An antibody Fv against a schistosome dynein light chain

The starting design was an antibody Fv modelled against dynein light chain from Schistosomatidae. All structures and binding outcomes here were computed, and none has been measured. Residues are numbered sequentially along each chain.

Target: MPDDQTKIIMAYMPKDMENNAINWFTEAYSTYTTFKDMADYLKQKFDHIYGRNWQCVIGRDFESSITHLDNNLIYFYSKSLEILLFKTAY

Starting design: VH: DVKLVESGGGLVKLGGSLKLSCAASGFTFSDYAMSWVRQTPEKRLELVAVIFPDGGMKYYPDTVKGRFTISRDNAQNTLYLQMSSLKSEDTALYYCARLDITELEAMDYWGQGTTLTVSS VL: DVVMTQTPLSLPVSLGDQASISCRSSQSLQLLLGTNYLHWYLQKPGQSPKLLIYKASNRFSGVPDRFSGSGSGTDFTLKISRVEAEDLGVYFCSQFYSYPYTFGGGTKLEIK

Predicted structure:
Amino acid sequence: MPDDQTKIIMAYMPKDMENNAINWFTEAYSTYTTFKDMADYLKQKFDHIYGRNWQCVIGRDFESSITHLDNNLIYFYSKSLEILLFKTAY
Amino acid sequence: DVKLVESGGGLVKLGGSLKLSCAASGFTFSDYAMSWVRQTPEKRLELVAVIFPDGGMKYYPDTVKGRFTISRDNAQNTLYLQMSSLKSEDTALYYCARLDITELEAMDYWGQGTTLTVSS
Amino acid sequence: DVVMTQTPLSLPVSLGDQASISCRSSQSLQLLLGTNYLHWYLQKPGQSPKLLIYKASNRFSGVPDRFSGSGSGTDFTLKISRVEAEDLGVYFCSQFYSYPYTFGGGTKLEIK
């Protein structure tokens, strides 16, 4: 059974952006069948709302080491998936 | 009734500064992004700044970046635009606009505007 | 920046005529879900712009059904089925696809 609980693991962004990240991921999850398309959707939404250079990783078992712009990162668990969303300078 | 009322416009010399205000009512101000849009004497509309609901995120186009600062006071339902290093091309009618970023993804309500004239 | 080009610049009509205004963008305004981030505004004389159509084809609250929007990708059209005096003014398209959000140069709808 998938775990439906949303859990924020790490958030360095305003609360309204956190809420949008979770809500737009939920929309992507209900709309797309591949993690690639879900990640593309979430990245594109953030790019067009908050400005370019967002990156998104979605999966079940990954580690990461990244550099992000201050106040532009969220890492959360939802629908049995890990979602990492962050903005870079380039 | 969504209502946005701009104030603080006027005549300013090149290189000067001015702060615009926008009083908001008729909606939960802290739930919405807000923007400033200006209309030039040639009637072109240009985005000037965006501020997100809790004030933690802002956007400026290159034409004003470093010279203008958007801010908000959610307790007073007021949006601000601090302008400095003013240029002749900043002469315009400045509108306060509410920005819906979740459903419409558009500027859905605009005020009546306040005029800035930059003279030499 | 995304450039928005409107035609015509001026559109003289008689009351009751159909009117059609074109807007073209320098790049596609469409995302993966097929949504087009193109909006239409009307600025009546002496007034601020008012939202008419959002996301290419959706009428904003209170907008009469004689206004309709269509198009996708880079080419968009606003139609008014029967022009009324209250419809006169300048129509702007705008894109909300990417920063900076930009506006077309406007189309003035006026009586011939």

The Fv sat mainly on the helical stretch of the target from Y41 to Y50. Light-chain L31, L32 and L33 lay around target Y41 and Q44, while light-chain F96, Y99 and Y101 hydrogen-bonded to target H48 and I49. Heavy-chain E105 formed a salt bridge with target K45, and heavy-chain CDR-H2 reached across to target P14, D16 and M17.

The first step was light-chain L31->E in CDR-L1, where the leucine had rested against target Q44 and H48. Predicted binding was greatly reduced. The variant could not be placed reliably, possibly because a carboxylate is costly to desolvate where a nonpolar side chain had fitted.

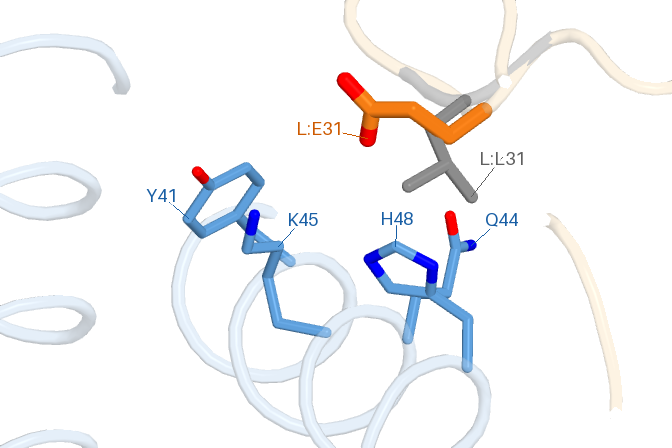
Light-chain L31->E on the earlier pose, near target Q44 and H48, with the old side chain gray, the new one orange and target residues blue. Each close-up shows one of several predicted models, with close polar atoms joined by dashes; the text follows the consensus of the predictions, so the two can differ.

Next came light-chain L32->I, replacing a leucine that contacted target D40, Y41 and Q44. The calculation disfavored it and gave no dependable pose. Isoleucine is similarly hydrophobic but branches closer to the backbone, so shape probably mattered here.

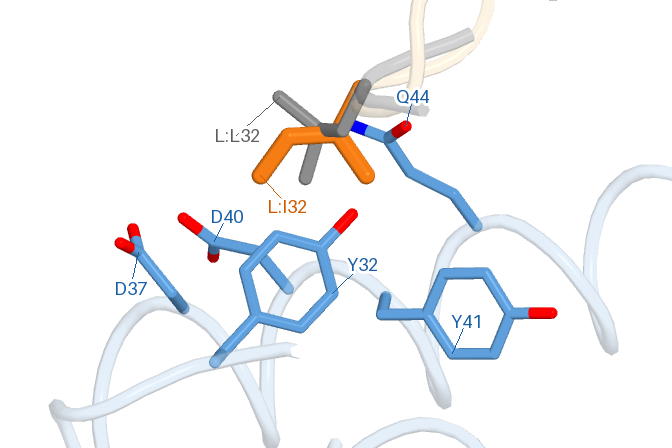
Light-chain L32->I with target D40, Y41 and Q44.

Light-chain L32->F was then paired with light-chain Y37->L, which removed a ring lying against target H48. This variant was predicted to bind much more weakly, and its position was uncertain. Crowding at 32 or lost ring contact at 37 could each have been responsible.

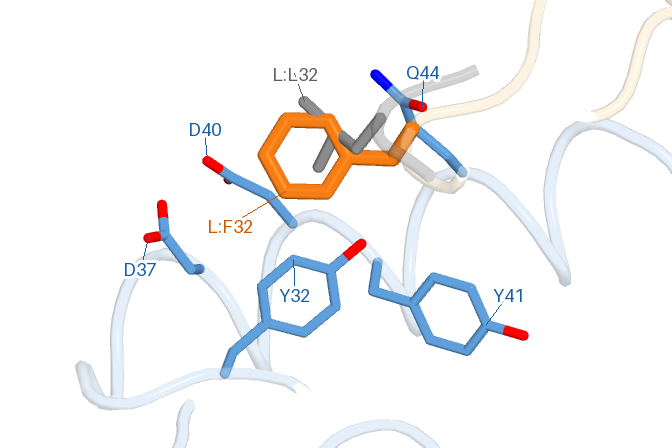
Light-chain L32->F with target D40, Y41 and Q44.

The following step combined heavy-chain M57->L, heavy-chain I101->T and light-chain L32->Y. The old residues had touched target M17, I49 and the Y41 patch, respectively. Predicted affinity decreased sharply, with no reliable binding mode. Three nonpolar contacts had been altered together, so no single substitution could be blamed.

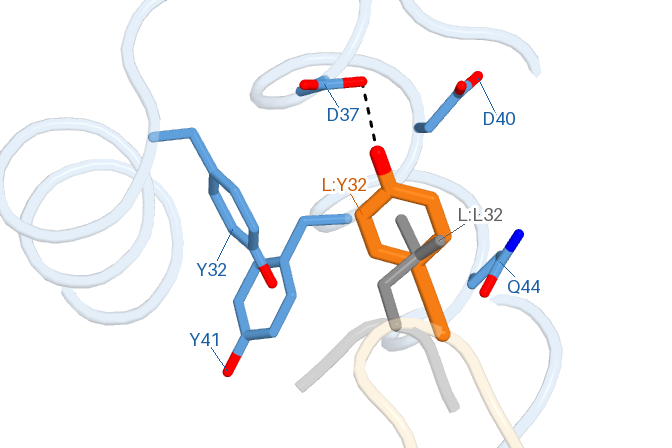
Light-chain L32->Y with target D40, Y41 and Q44.

Heavy-chain G56->E in CDR-H2 came with light-chain Y97->I in CDR-L3. The glycine had only grazed target P14 and N71, and the tyrosine target H48. Predicted binding was improved, and the pair became the running best. Heavy-chain E56 made no persistent contact and light-chain I97 remained marginal, so the contacts did not explain the gain.

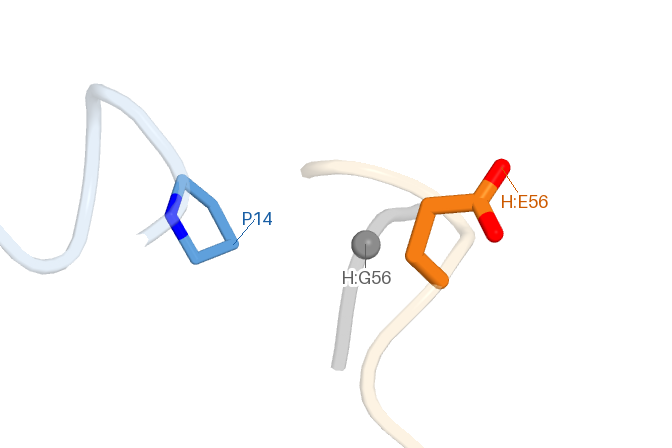
Heavy-chain G56->E with target P14.

On that background, light-chain I97->V, at the fringe of target H48, was combined with light-chain Y99->F. The tyrosine had covered target I49, Y50 and G51 and hydrogen-bonded to the I49 backbone. The result was expected to be a far weaker binder and had no trustworthy pose. Losing the hydroxyl may have cost that bond, although the valine could also have contributed.

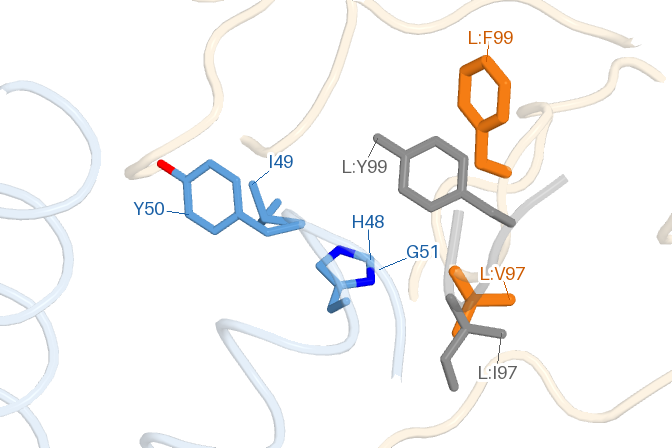
Light-chain Y99->F and I97->V with target H48, I49, Y50 and G51.

Heavy-chain F52->Y, heavy-chain I101->M and light-chain Y99->T were tried together. All three original residues touched target I49, and the two rings also met target Y50. The combination was strongly disfavored by the calculation, which left its placement unresolved. Reshaping so much of the cover around one hydrophobic residue plausibly spoiled the fit.

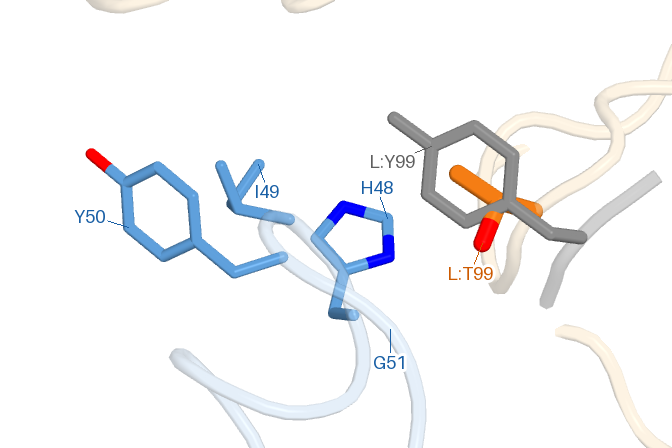
Light-chain Y99->T with target I49, Y50 and G51.

Light-chain L32->F returned, now with light-chain I97->V. In the running best, the leucine touched target Y32, D40, Y41 and Q44, and the isoleucine just reached target H48. Predicted affinity fell steeply, and no convincing pose emerged. A ring may have been too bulky at 32, but neither substitution was tested alone.

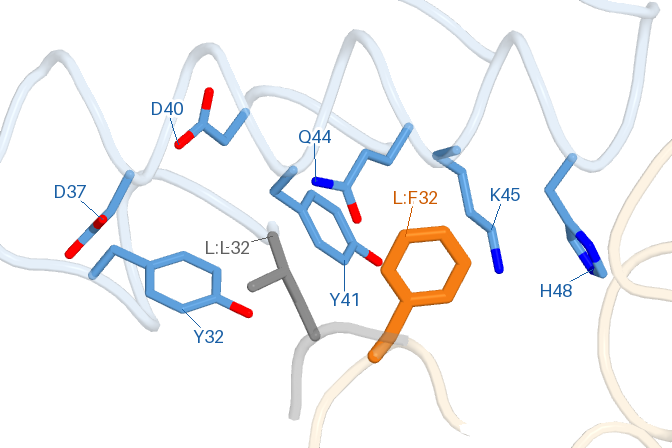
Light-chain L32->F with target Y32, D40, Y41 and Q44.

Light-chain Y101->N changed the CDR-L3 tyrosine that hydrogen-bonded to the backbone of target H48. The variant was predicted to bind more weakly and could not be positioned with confidence. Asparagine can donate a hydrogen bond but was probably too short to make this one.

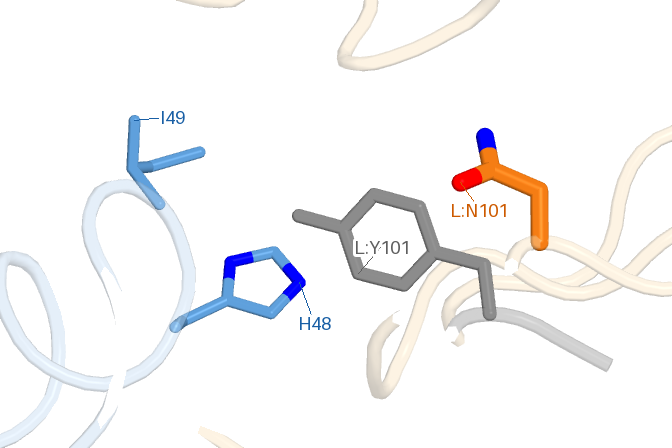
Light-chain Y101->N with target H48 and I49.

Another step joined heavy-chain M57->R to light-chain L33->I. The methionine had lain against target P14 and M17, and the leucine against target T31, Y32 and Y41. Predicted binding was reduced. The arginine kept target M17 and hydrogen-bonded to target N72 and the N71 backbone, but lost P14, while the isoleucine retained only target Y32. Light-chain L31 and L32 also lost target H48 and Y41, respectively. The lost packing seemed to outweigh the new bonds.

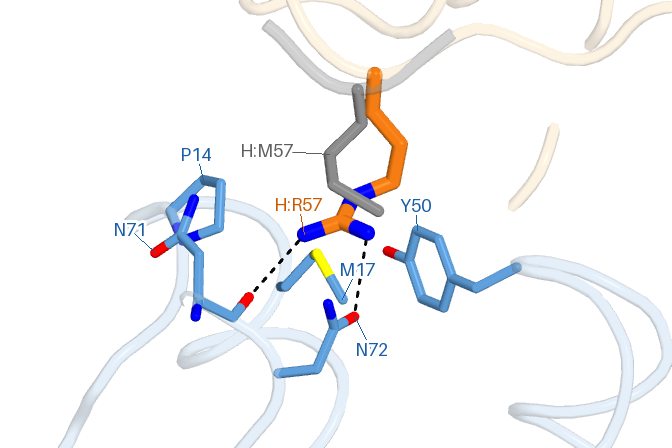
Heavy-chain M57->R with target P14, M17, N71 and N72.

Light-chain L32->N put an amide in place of the leucine spanning target Y32, D40, Y41 and Q44. This was expected to be a much weaker binder, and its pose was unreliable. Asparagine branches like leucine but is polar, so together with the isoleucine result this suggested a need for both shape and hydrophobicity.

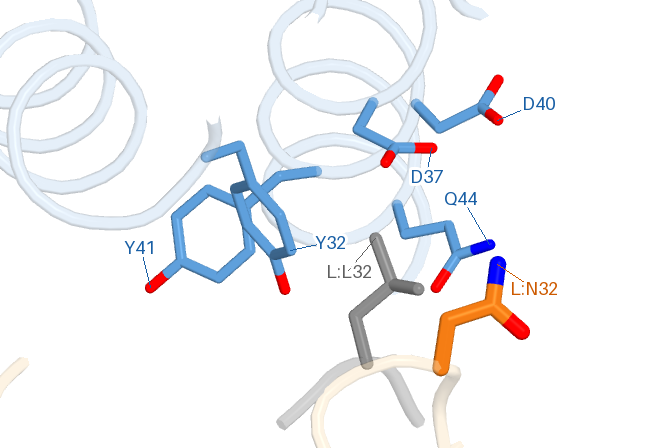
Light-chain L32->N on the earlier pose, near target Y32, D40, Y41 and Q44.

Light-chain L31->R and Y37->T followed. Both old residues had touched target H48, and the leucine also target Q44. Predicted affinity decreased greatly, leaving no settled arrangement. Either charge at 31 had now accompanied a large loss, consistent with a nonpolar preference, though here the missing ring at 37 might have mattered as much.

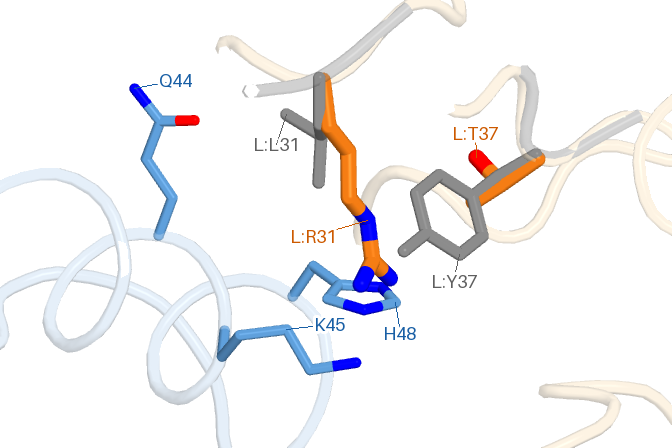
Light-chain L31->R and Y37->T on the earlier pose, near target Q44, K45 and H48.

Heavy-chain M57->Q was combined with heavy-chain E103->D and light-chain S98->E. Only the methionine had made consistent contact, with target P14 and M17. The calculation favored the trio, which became the running best. The glutamine preserved both contacts and added a hydrogen bond to the target N71 backbone, while the two new acidic residues made no lasting contact. Heavy-chain E56 now met target P14, and light-chain L32 lost target Y32. Adding a bond without giving up packing at 57 was a plausible explanation, but it was not isolated.

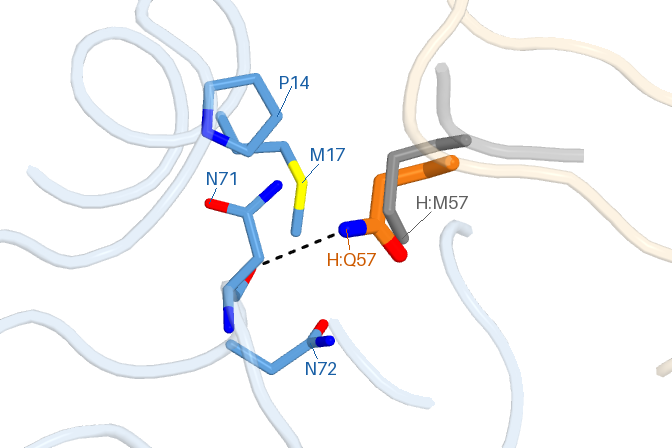
Heavy-chain M57->Q with target P14, M17 and N71.

Heavy-chain Q57->S was then tried with light-chain L32->Y and Y37->W. The old residues had engaged target P14, M17 and N71, the Y41 patch, and H48, respectively. The variant was predicted to bind far more weakly, with no credible pose. Serine may have lacked reach, or the larger rings may have crowded the target helix.

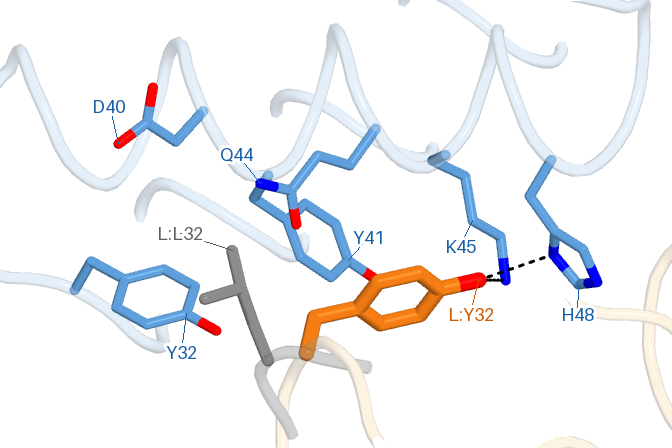
Light-chain L32->Y with target D40, Y41 and Q44.

Heavy-chain Q57->Y came with light-chain L31->F and T35->I. The glutamine had bridged target P14, M17 and N71, the leucine by now only brushed target Q44 and H48, and the threonine had no regular partner. Predicted binding dropped substantially, and the placement was doubtful. All three residues grew, so crowding was possible, as was loss of the glutamine's hydrogen bond.

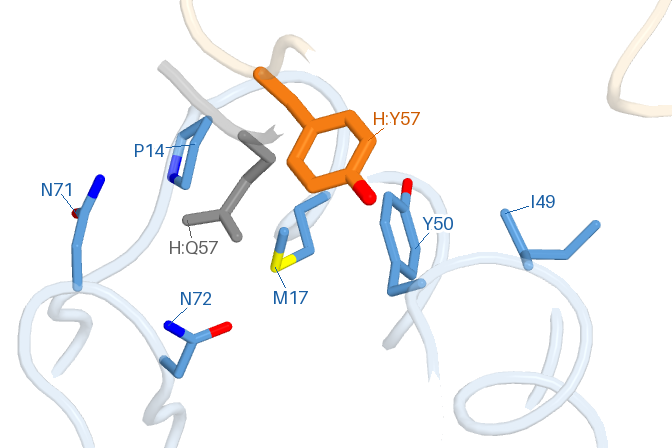
Heavy-chain Q57->Y with target P14, M17 and N71.

Heavy-chain D54->S replaced a CDR-H2 aspartate that touched target P14 and sat near the like-charged target D16. Predicted affinity increased, and this became the running best. The serine made only glancing contact with either residue, so relief of charge repulsion was the likely benefit.

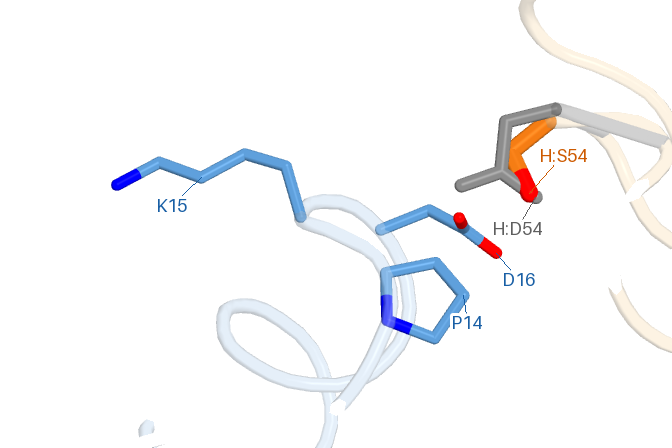
Heavy-chain D54->S with target P14, K15 and D16.

That design was the best overall, carrying heavy-chain D54->S, G56->E, M57->Q and E103->D with light-chain Y97->I and S98->E. It was predicted to bind much more tightly than the starting design, although its modelled interface was only moderately confident. In it, heavy-chain E56 also hydrogen-bonded to target N71.

Final design: VH: DVKLVESGGGLVKLGGSLKLSCAASGFTFSDYAMSWVRQTPEKRLELVAVIFPSGEQKYYPDTVKGRFTISRDNAQNTLYLQMSSLKSEDTALYYCARLDITDLEAMDYWGQGTTLTVSS VL: DVVMTQTPLSLPVSLGDQASISCRSSQSLQLLLGTNYLHWYLQKPGQSPKLLIYKASNRFSGVPDRFSGSGSGTDFTLKISRVEAEDLGVYFCSQFIEYPYTFGGGTKLEIK

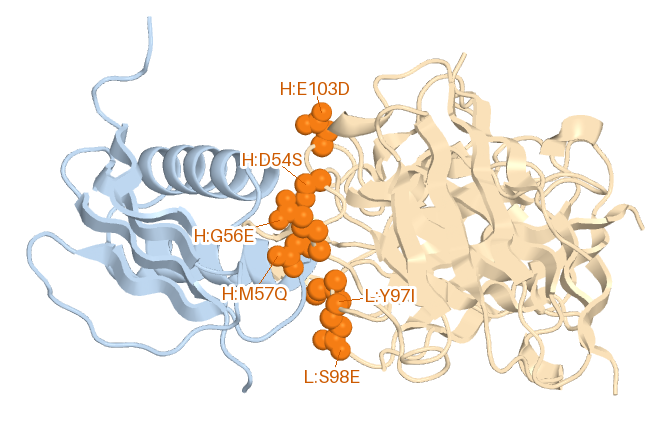
The final complex, with the target pale blue, the binder pale orange and side chains that differ from the start as orange spheres.

For this target, the predictions favored keeping the grip on the central helix. That meant leucine at light-chain 31 and 32 near target Q44 and Y41, and tyrosine at light-chain 101 to reach the target H48 backbone. Light-chain L33, Y37 and Y99 and heavy-chain F52 and I101 supplied further cover from target Y32 to Y50, but were changed only in combinations, all disfavored. Heavy-chain E105, paired with target K45, was never varied. The room for predicted improvement lay at the edge, with a small neutral residue at heavy-chain 54 beside target D16 and, less certainly, glutamate at 56 and glutamine at 57 reaching target P14 and N71. The predictions argued against a negative charge next to target D16, charge at light-chain 31, polar, beta-branched or probably aromatic residues at light-chain 32, and shortening the tyrosines around target H48 and I49.